Engineer: What surface does this nanobody cover on its target, a TRASH domain-containing protein from Actinomycetes?

Target: MLLIEIAHPEDTLDDNDHQVLSNSIVDLFLAPDGHAEETDQRARTTTHIAFRELRNWRTGHGTPPKDAAPPMILTVTVPEAWRAEAGRTFIGLLRTAVQRLDTARDWKRERGTLWVRVDGVPDGDIGLDGRPATSEDVLDFLTEDFRAAQASGTTTPAPEGKLIDPVCGMTVADRGNAVTIVHNGVRLGFCAHGCRNSYAQRHGIPVPGDDPRSATTPRSSRSSTNTPS

Starting nanobody: QVQLVESGGGVVQPGRSLRLSCAASGFDSKISDDGWYRQAPGKQRELVASIITGGDDTNYADSVKGRFTISRDNSKNTMYLQMNSLKPEDTAVYYCARREIHIPFFQEGEEYWGQGTQVTVSS

Co-folded model of the target and the binder:
């Protein structure tokens, strides 16, 4: 689930501007990233971009100039687990998408006219096809077709020195700090804790209680505990 | 093979400049949270500067703001730290680090570290 809502004053962006902006967002958020094609296609179906053209837009300085980059308020709605891990990334990607639009229009955007808010939806408050869902349920939905192909034995062997995440299909480095589980004597690698946790839950494997997000704040206190060689 | 390789460290006089490079190879994600960290003798490792791939989203420690600039060349898969107006208190081993962010799930992967490069600022 990735919902992006773009509010701007009415009559300040045309249909081509909307297309440029939405195409840029799709390119930035949904570029192929080593996941299985089936997973990438599912992600496209759960991504929604919509525009809110608002009448009578005012700022603290009154009516915005008509011949300049319009003020914009963008909201990204995702599962809370995604917000907690990558919220800053969403802000950066949306800024880049708006910069592409501004460049295409030859606009120099005034400071304070672009705002981005990232909303995380708690587990159990996500409605997936009318059912309460967790972030793990969303992950299971995104990866369902890839996991079905794995079960049928139609898989590609991992490149040398890499593992294939059995949940999402991403190739991951096989190094000492890889996220791994041993299951039925087989060492499995995962792209992130979310995929590992989904696999463990599905197979009844105990998972460590540690949550890197709850142990440290981003960037200023990166943990050194996960850098073996 | 996944690898981060720092270069550009050395010994310099106060007030001079250095540019550190971090070459990355073998990574699969197009989006990452990359950074420079430093550790002086007897001190904890601290964040110096960070950058998220795909935007101008940079962050700096207060002690280096206005003197250091982080940048990235995506065509070379290399991150840089331009360090101007160096001070003796900037003396440390500098590490680059990368944490991949996996789209479409927007989950952070494992954090990878380089081996470090020594920067010494002495009069």
């Amino acid at each position: 689930m990735l919902l992006i809502e773009i509010a701007h004053p009415e009559d300040t962006l045309d249909d081509n501007d909307h297309q440029v902006l939405s195409n840029s967002i799709v390119d930035l958020f949904l570029a192929p990233d080593g996941h299985a094609e089936e997973t990438d296609q599912r992600a496209r179906t759960t991504t929604h971009i919509a525009f809110r053209e608002l009448r009578n837009w005012r700022t603290g300085h009154g009516t915005p100039p008509k011949d300049a980059a319009p003020p914009m308020i963008l909201t990204v709605t995702v599962p809370e687990a995604w917000r907690a891990e990558a919220g800053r990334t969403f802000i950066g990607l949306l800024r880049t998408a708006v910069q592409r639009l501004d460049t295409a229009r030859d606009w120099k955007r005034e400071r304070g006219t672009l705002w981005v808010r990232v909303d995380g939806v708690p587990d159990g408050d996500i409605g997936l096809d009318g059912r309460p869902a967790t972030s793990e349920d969303v992950l299971d939905f995104l990866t369902e077709d890839f996991r079905a192909a794995q079960a049928s034995g139609t898989t590609t062997p991992a490149p040398e020195g890499k593992l294939i995440d059995p949940v999402c299909g991403m190739t991951v480095a096989d190094r000492g700090n890889a996220v791994t589980i041993v299951h039925n004597g087989v060492r499995l690698g995962f792209c992130a804790h979310g995929c590992r946790n989904s696999y463990a839950q599905r197979h009844g494997i105990p998972v460590p209680g540690d949550d890197p997000r709850s142990a440290t704040t981003p960037r200023s206190s990166r943990s050194s505990t996960n850098t073996p060689s | 093979q996944v690898q981060l390789v720092e270069s550009g460290g050395g010994v310099v006089q106060p007030g001079r400049s250095l540019r550190l490079s971090c070459a990355a190879s073998g990574f699969d994600s197009k989006i990452s949270d990359d950074g420079w960290y430093r550790q002086a003798p007897g001190k904890q490792r601290e964040l110096v500067a960070s950058i998220i791939t795909g935007g101008d989203d940079t962050n700096y420690a207060d002690s280096v703001k206005g003197r250091f600039t982080i940048s990235r060349d995506n065509s070379k898969n290399t991150m840089y730290l331009q360090m101007n107006s160096l001070k003796p208190e900037d003396t440390a081993v500098y590490y680059c680090a990368r944490r991949e962010i996996h789209i479409p799930f927007f989950q952070e992967g494992e954090e990878y570290w380089g081996q470090g490069t020594q920067v010494t600022v002495s009069s």

Analyst: It is a patch of helices, loops and strands that mixes hydrophobic and charged side chains. Every structure and outcome here is a computed prediction, with no measurement behind it. Each step edits the template, the best design so far. Initially that is the starting nanobody, whose placement is uncertain.

Engineer: What comes of Asp56 to Val in CDR2, with Phe106 to Leu and Glu110 to Met in CDR3?

Analyst: The variant ranks worse. It cannot be placed reliably either, so contacts offer no explanation.

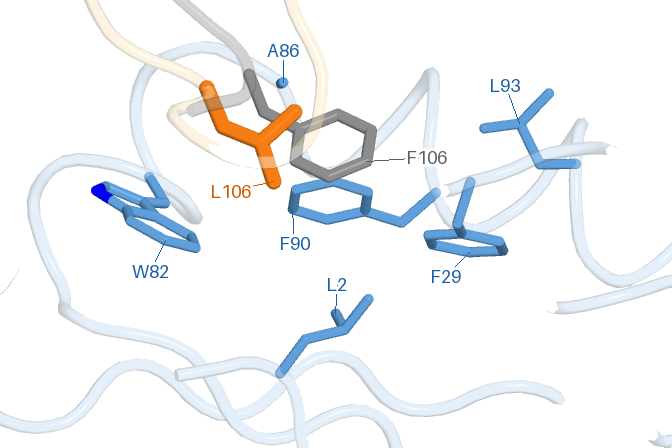
Phe106 to Leu near target Phe29, Trp82 and Phe90, with the old side chain gray, the new orange and target residues blue. These views use one predicted model apiece and draw its polar contacts as dashes; the text counts only contacts that most of the models share.

Engineer: And Asp33 to Gln in CDR1, with Glu110 to Asn and Glu111 to Asn?

Analyst: Predicted binding is about unchanged, so the template stays. Asn110 rests against target Ala178 and hydrogen-bonds to the backbone of target Val179, while Asn111's backbone bonds to target Asn177. Gln33 finds no lasting partner.

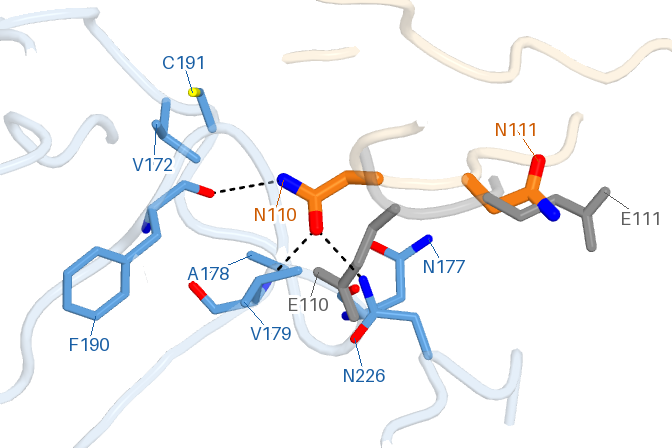
Glu110 to Asn and Glu111 to Asn near target Asn177, Ala178 and Val179.

Engineer: What about Ile101 to Leu, His102 to Trp, Phe105 to Ser and Glu110 to Gln, all in CDR3?

Analyst: That gives a poorer predicted binder, with no dependable pose to show why.

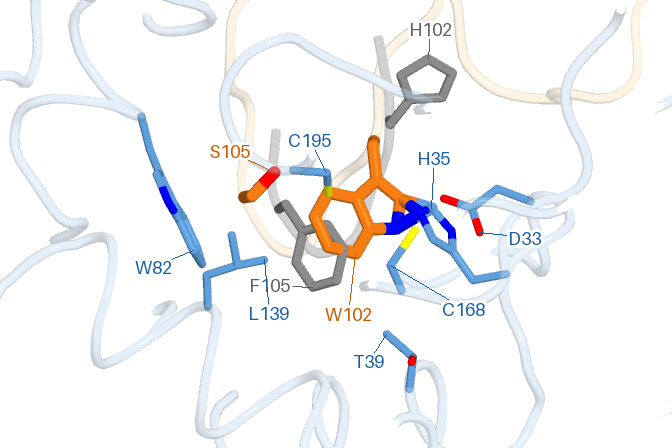
His102 to Trp and Phe105 to Ser near target His35, Trp82 and Leu139.

Engineer: How about Lys30 to Arg, Gly55 to Ser and Glu108 to Phe, one in each CDR?

Analyst: This ranks better and becomes the template. Arg30 hydrogen-bonds to target Asp27's backbone and lies against target Ala31. Ser55 meets target Gly92, Leu93 and Arg95, and Phe108 meets target Glu85. Removing a negative charge near that glutamate may help, though no edit is isolated.

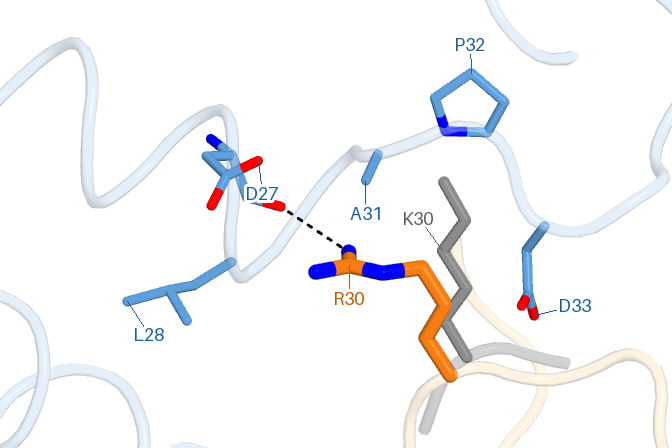
Lys30 to Arg near target Asp27, Ala31 and Asp33.

Engineer: What do Ser50 to Trp, His102 to Asn and Phe106 to His do?

Analyst: Ser50, in CDR2, touches target Arg219; His102, target Met170 and Cys191; Phe106, the target's aromatic cluster of Phe29, Trp82 and Phe90. The edits are predicted to weaken binding. In a shifted pose, Trp50 meets target Arg88 and His106 keeps the cluster. The shorter Asn102 loses target Met170 and a hydrogen bond to target Cys191's backbone, which may contribute.

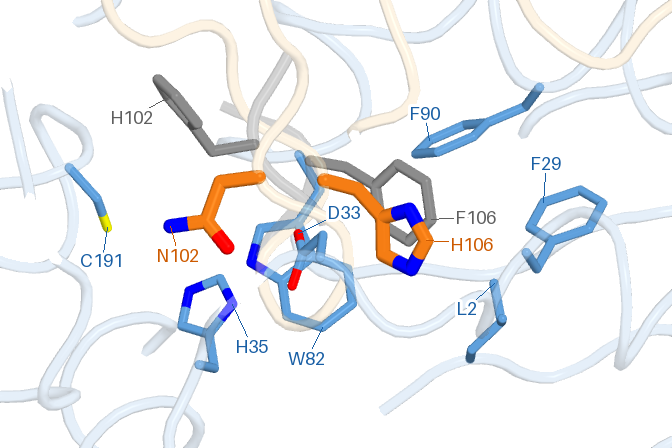
Phe106 to His and His102 to Asn near target Phe29, Trp82 and Cys191.

Engineer: And Ile101 to Leu, Phe106 to Ser and Phe108 to Glu?

Analyst: The old residues contact target Thr89, the aromatic cluster and target Glu85, respectively. This step ranks far worse, and the placement becomes uncertain. Restoring an acid near target Glu85 could cause repulsion.

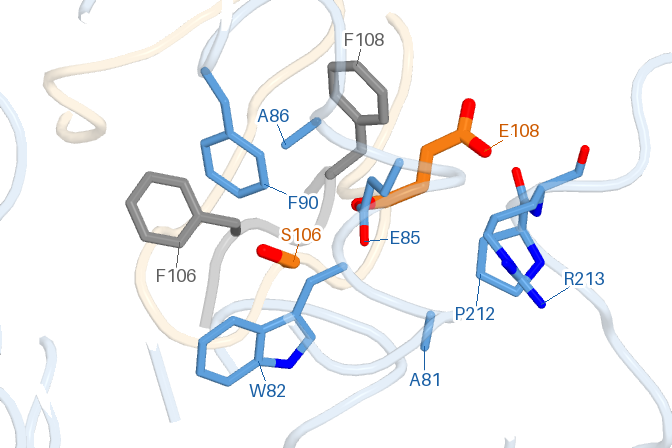
Phe108 to Glu and Phe106 to Ser near target Trp82, Glu85 and Phe90.

Engineer: What about Asp57 to Tyr, His102 to Leu, Ile103 to Trp and Tyr112 to Ile?

Analyst: Asp57 forms a salt bridge with target Arg88. His102 touches target Met170 and Cys191; Ile103, target Leu30, Asp33 and His35; Tyr112, target Arg175. Predicted binding weakens, and no clear pose remains. The lost charge pair or tryptophan's bulk might be responsible.

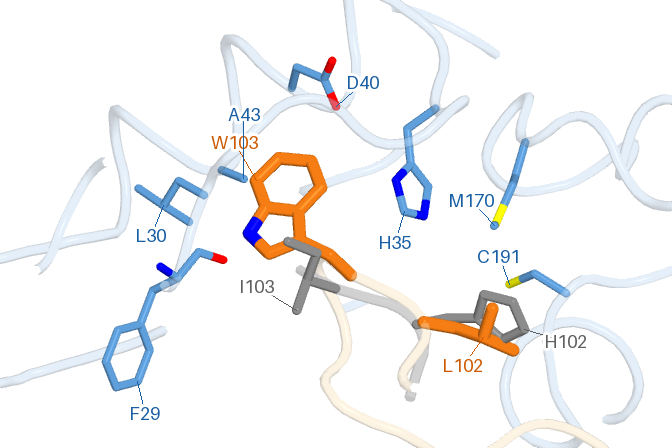
Ile103 to Trp and His102 to Leu near target Leu30, His35 and Met170.

Engineer: How do Arg30 to Gly, Phe106 to Leu, Glu110 to Asp and Tyr112 to Asn fare?

Analyst: Arg30 reaches target Asp27, Ala31 and Asp33, Phe106 sits in the cluster, and Glu110 and Tyr112 touch target Val179 and Arg175, respectively. The result is a poorer predicted binder that cannot be placed with confidence. Glycine cannot replace arginine's side-chain hydrogen bond, which is one possible cost.

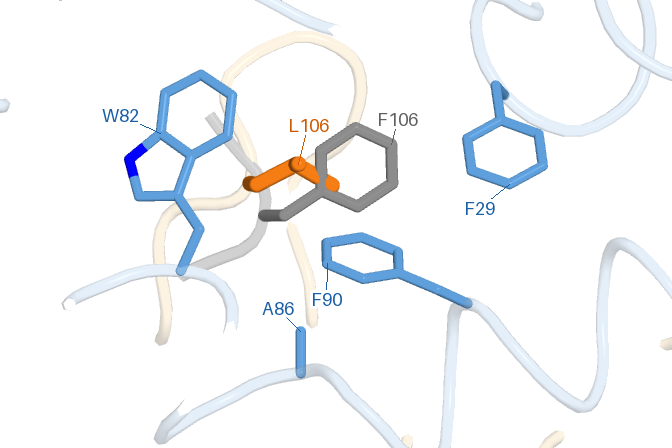
Phe106 to Leu near target Phe29, Trp82, Ala86 and Phe90.

Engineer: And Phe105 to Leu, Phe108 to Leu and Gly109 to Asp?

Analyst: Phe105 lies in a pocket that includes target His35, Leu142 and Cys168. Phe108 contacts target Glu85, and Gly109 grazes target Cys191. The variant ranks worse. Its pose is unresolved, so poorer packing by the leucines is only a guess.

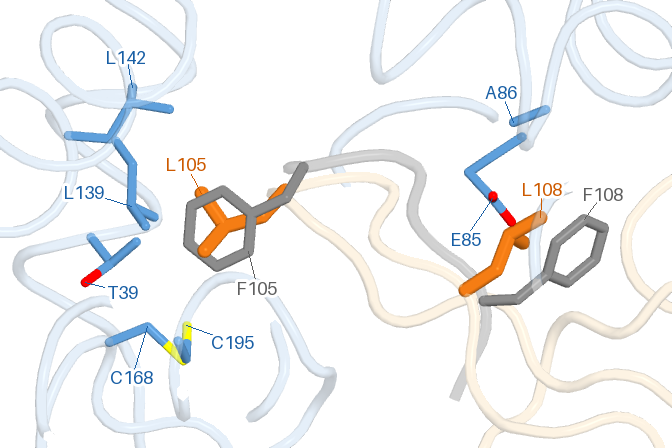
Phe105 to Leu and Phe108 to Leu near target Glu85, Leu142 and Cys168.

Engineer: What follows from Ile31 to Tyr, Asp33 to Val and Phe106 to Gly?

Analyst: Ile31 touches target Leu93, binder Asp33 pairs with target Arg219, and Phe106 occupies the cluster. The ranking is about level, so the template stays. Tyr31 adds contact with target Leu28, Val33 has no stable partner, and Gly106 only skims the cluster. The pose moves, bringing binder Ile103 onto target Phe29 and Phe90, perhaps compensating for the missing ring.

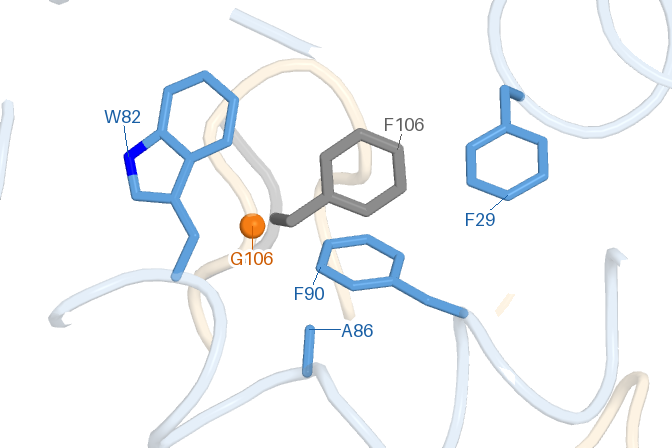
Phe106 to Gly near target Phe29, Trp82 and Phe90.

Engineer: What about Gly54 to Asn, His102 to Leu and Glu111 to Asp?

Analyst: Gly54 brushes target Leu28, Leu93 and Thr96, His102 engages target Met170 and Cys191, and Glu111 grazes target Asn177. This step is predicted to weaken binding. Asn54 makes little contact, and Asp111's backbone bonds to target Asn177. Leu102 keeps the packing, but its side chain cannot hydrogen-bond. That may matter, as may a shift that pulls binder Arg30 from target Asp27 and Ala31.

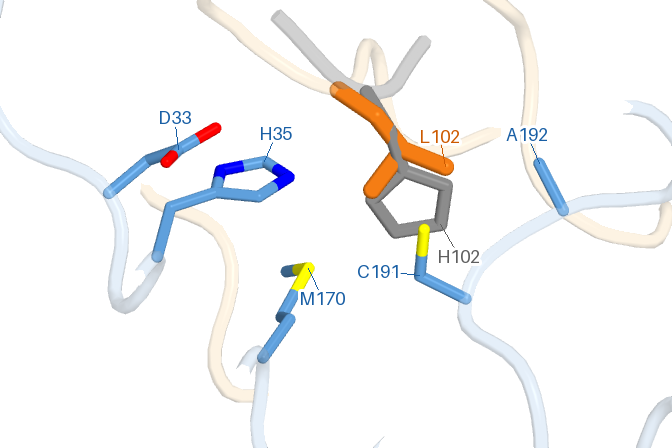
His102 to Leu near target Met170 and Cys191.

Engineer: And Asp28 to Glu, Gly54 to Arg, Phe106 to Ile and Tyr112 to Lys?

Analyst: Asp28 forms a salt bridge with target Lys162, Gly54 lies near target Leu93, Phe106 is in the cluster, and Tyr112 meets target Arg175. The combination ranks worse and has no trustworthy pose. Crowding at binder position 54, or lysine facing an arginine, could contribute.

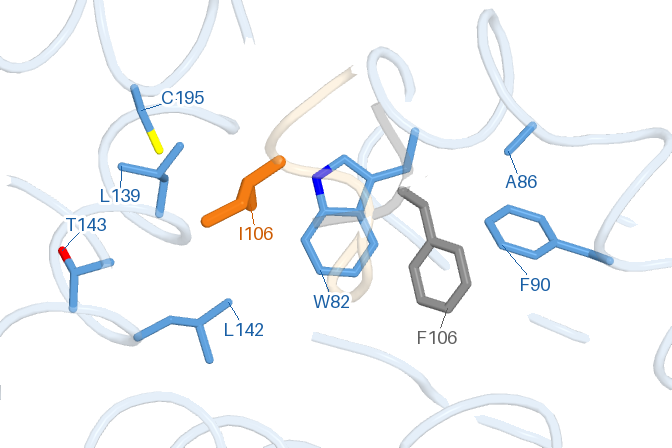
Phe106 to Ile, overlaid on the template's pose, near target Trp82, Ala86 and Phe90.

Engineer: How about Thr53 to Ile, Thr58 to Ile, Ile103 to Glu and Phe105 to Met?

Analyst: Thr53 has no consistent contact, and Thr58 grazes target Arg88. Ile103 lies against target Leu30 and Asp33, and Phe105 fills its pocket. Predicted binding is weaker. Neither new isoleucine engages, while Met105 touches target Leu139, Leu142 and Cys168. Glu103 sits close to target Asp33, suggesting repulsion between the acids.

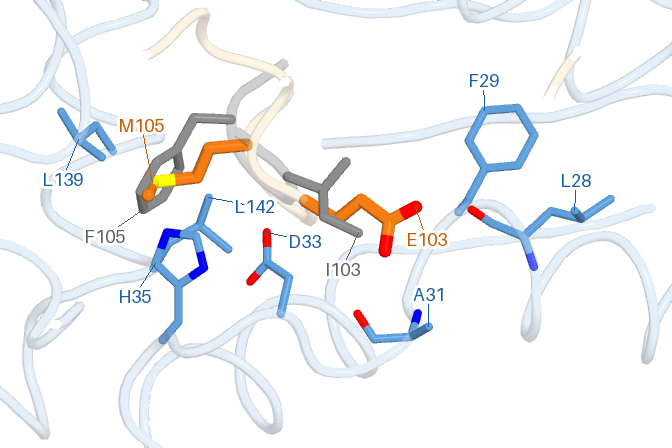
Phe105 to Met and Ile103 to Glu near target Asp33, His35 and Leu142.

Engineer: What do Ile103 to Pro, Phe105 to Ile and Glu110 to Pro do?

Analyst: Ile103 and Phe105 start with those same contacts, and Glu110 touches target Val179. This ranks far better and becomes the template. Pro103 meets target Asp33 and His35; Ile105, target His35, Leu139 and Cys168; Pro110, target Asn177 and Val179. The pose adjusts, and binder Arg30 gains a salt bridge with target Asp33. Proline restricts the backbone and may hold CDR3 in a suitable shape, but the credit belongs to the set.

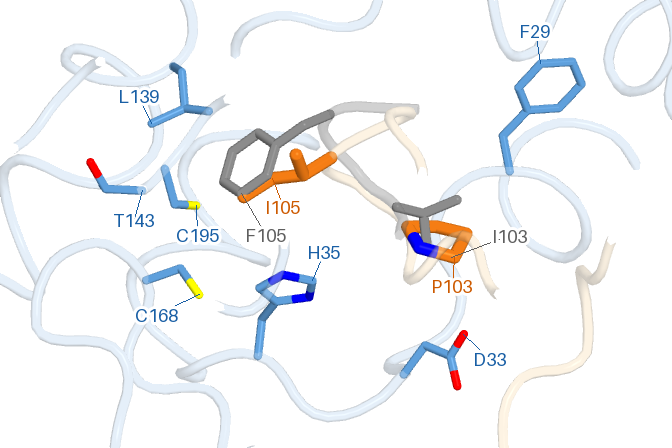
Phe105 to Ile and Ile103 to Pro near target Asp33, His35 and Leu139.

Engineer: And Arg30 to Tyr, Gly54 to Gln and Pro104 to Val?

Analyst: Besides that salt bridge, Arg30 hydrogen-bonds to the target backbone at Leu28 and Ala31. Gly54 skims the target helix around Leu93, and Pro104 touches target His35 and Ala43. The variant is a far poorer predicted binder. With the pose displaced, Val104 adds target Leu30 and Thr39, Gln54 grazes target Thr96, and Tyr30 keeps only its packing against target Ala31. Losing arginine's charge and hydrogen bonds is a likely cost.

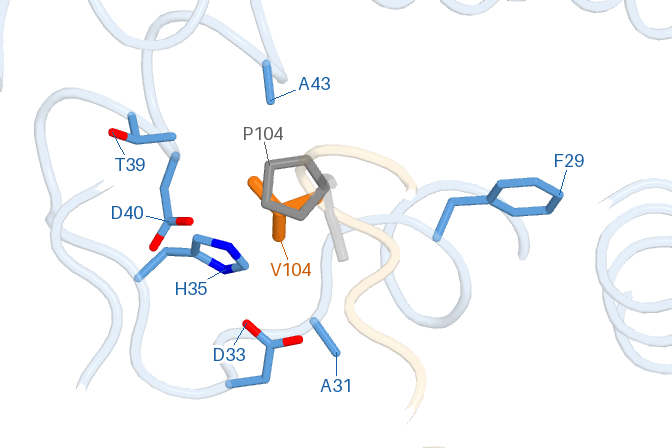
Pro104 to Val near target His35, Thr39 and Ala43.

Engineer: What about Gly54 to Ala, Arg99 to Lys, Pro104 to Gly and Phe106 to Gly?

Analyst: Gly54 and Pro104 sit as just described, Arg99 in CDR3 has no regular partner, and Phe106 occupies the cluster. The edits are predicted to strengthen binding and are carried forward. Ala54 makes only light contact, Lys99 pairs with target Glu85, and Gly104 bonds backbone to backbone with target Phe29. Gly106 just reaches target Trp82, while binder Pro103 and Phe108 cover the cluster in a shifted pose. The glycines may give the loop freedom to settle this way.

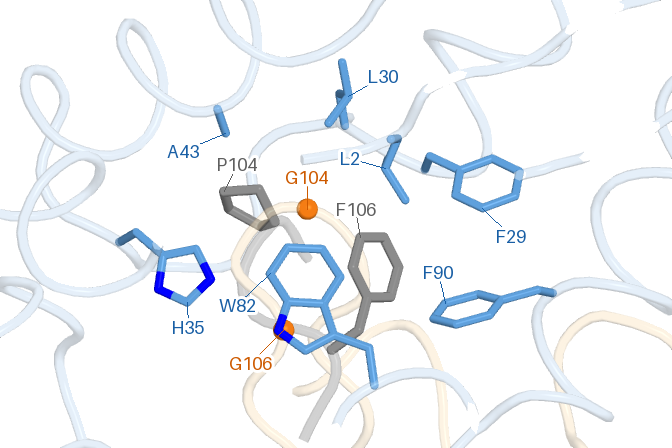
Pro104 to Gly and Phe106 to Gly near target Phe29, His35 and Trp82.

Engineer: How do Ala54 to Ile, Ile105 to Pro, Gln107 to Leu and Phe108 to Glu fare?

Analyst: Ala54 brushes target Leu93 and Thr96, and Ile105 sits in its pocket. Gln107 lies against target Leu139 and Cys191 and hydrogen-bonds to target Cys195's backbone. Phe108 covers target Trp82, Glu85, Ala86 and Phe90. This ranks far worse, with no reliable placement. Plausible costs include trading that ring for an acid beside target Glu85 and losing glutamine's hydrogen bond.

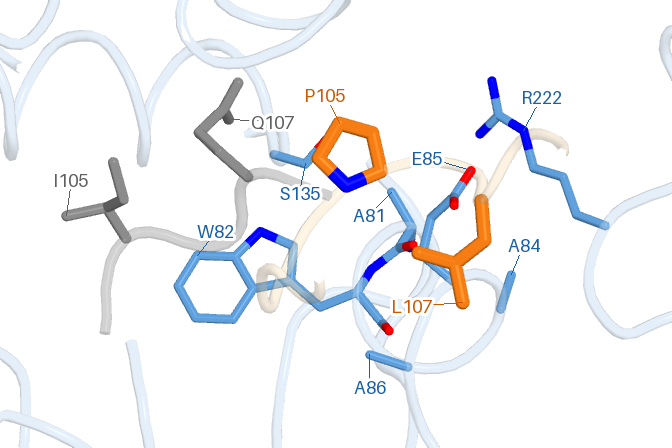
Ile105 to Pro and Gln107 to Leu, overlaid on the template's pose, with target Trp82, Glu85 and Ala86.

Engineer: Which design ranks best overall?

Analyst: The template from step 16, which ranks far better than the start, with a moderately confident predicted interface. It carries Lys30 to Arg, Gly54 to Ala, Gly55 to Ser, Arg99 to Lys, Ile103 to Pro, Pro104 to Gly, Phe105 to Ile, Phe106 to Gly, Glu108 to Phe and Glu110 to Pro.

Its sequence: QVQLVESGGGVVQPGRSLRLSCAASGFDSRISDDGWYRQAPGKQRELVASIITASDDTNYADSVKGRFTISRDNSKNTMYLQMNSLKPEDTAVYYCARKEIHPGIGQFGPEYWGQGTQVTVSS

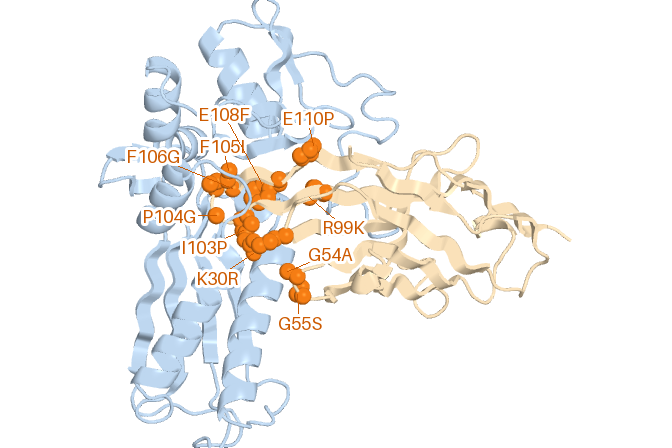
The final complex, with the target pale blue, the binder pale orange and side chains that differ from the start as orange spheres.

Engineer: So what does this target want from a binder?

Analyst: The edits come in groups, so preferences at single positions are inferences. The predictions favor a CDR3 with Phe108 and Pro103 on the target's aromatic cluster, Ile105 in the pocket by target Leu142, Pro110 on target Val179, and flexible glycines at binder positions 104 and 106.

Around that core they favor polar partners: His102 for target Asp33, Arg30 and Gln107 for the target backbone, and Lys99, Asp28 and Asp57 opposite target Glu85, Lys162 and Arg95, respectively. They disfavor designs that replace binder Arg30 or His102, put anything larger than alanine at position 54, or place glutamate at 103 or 108, beside the target's own acids.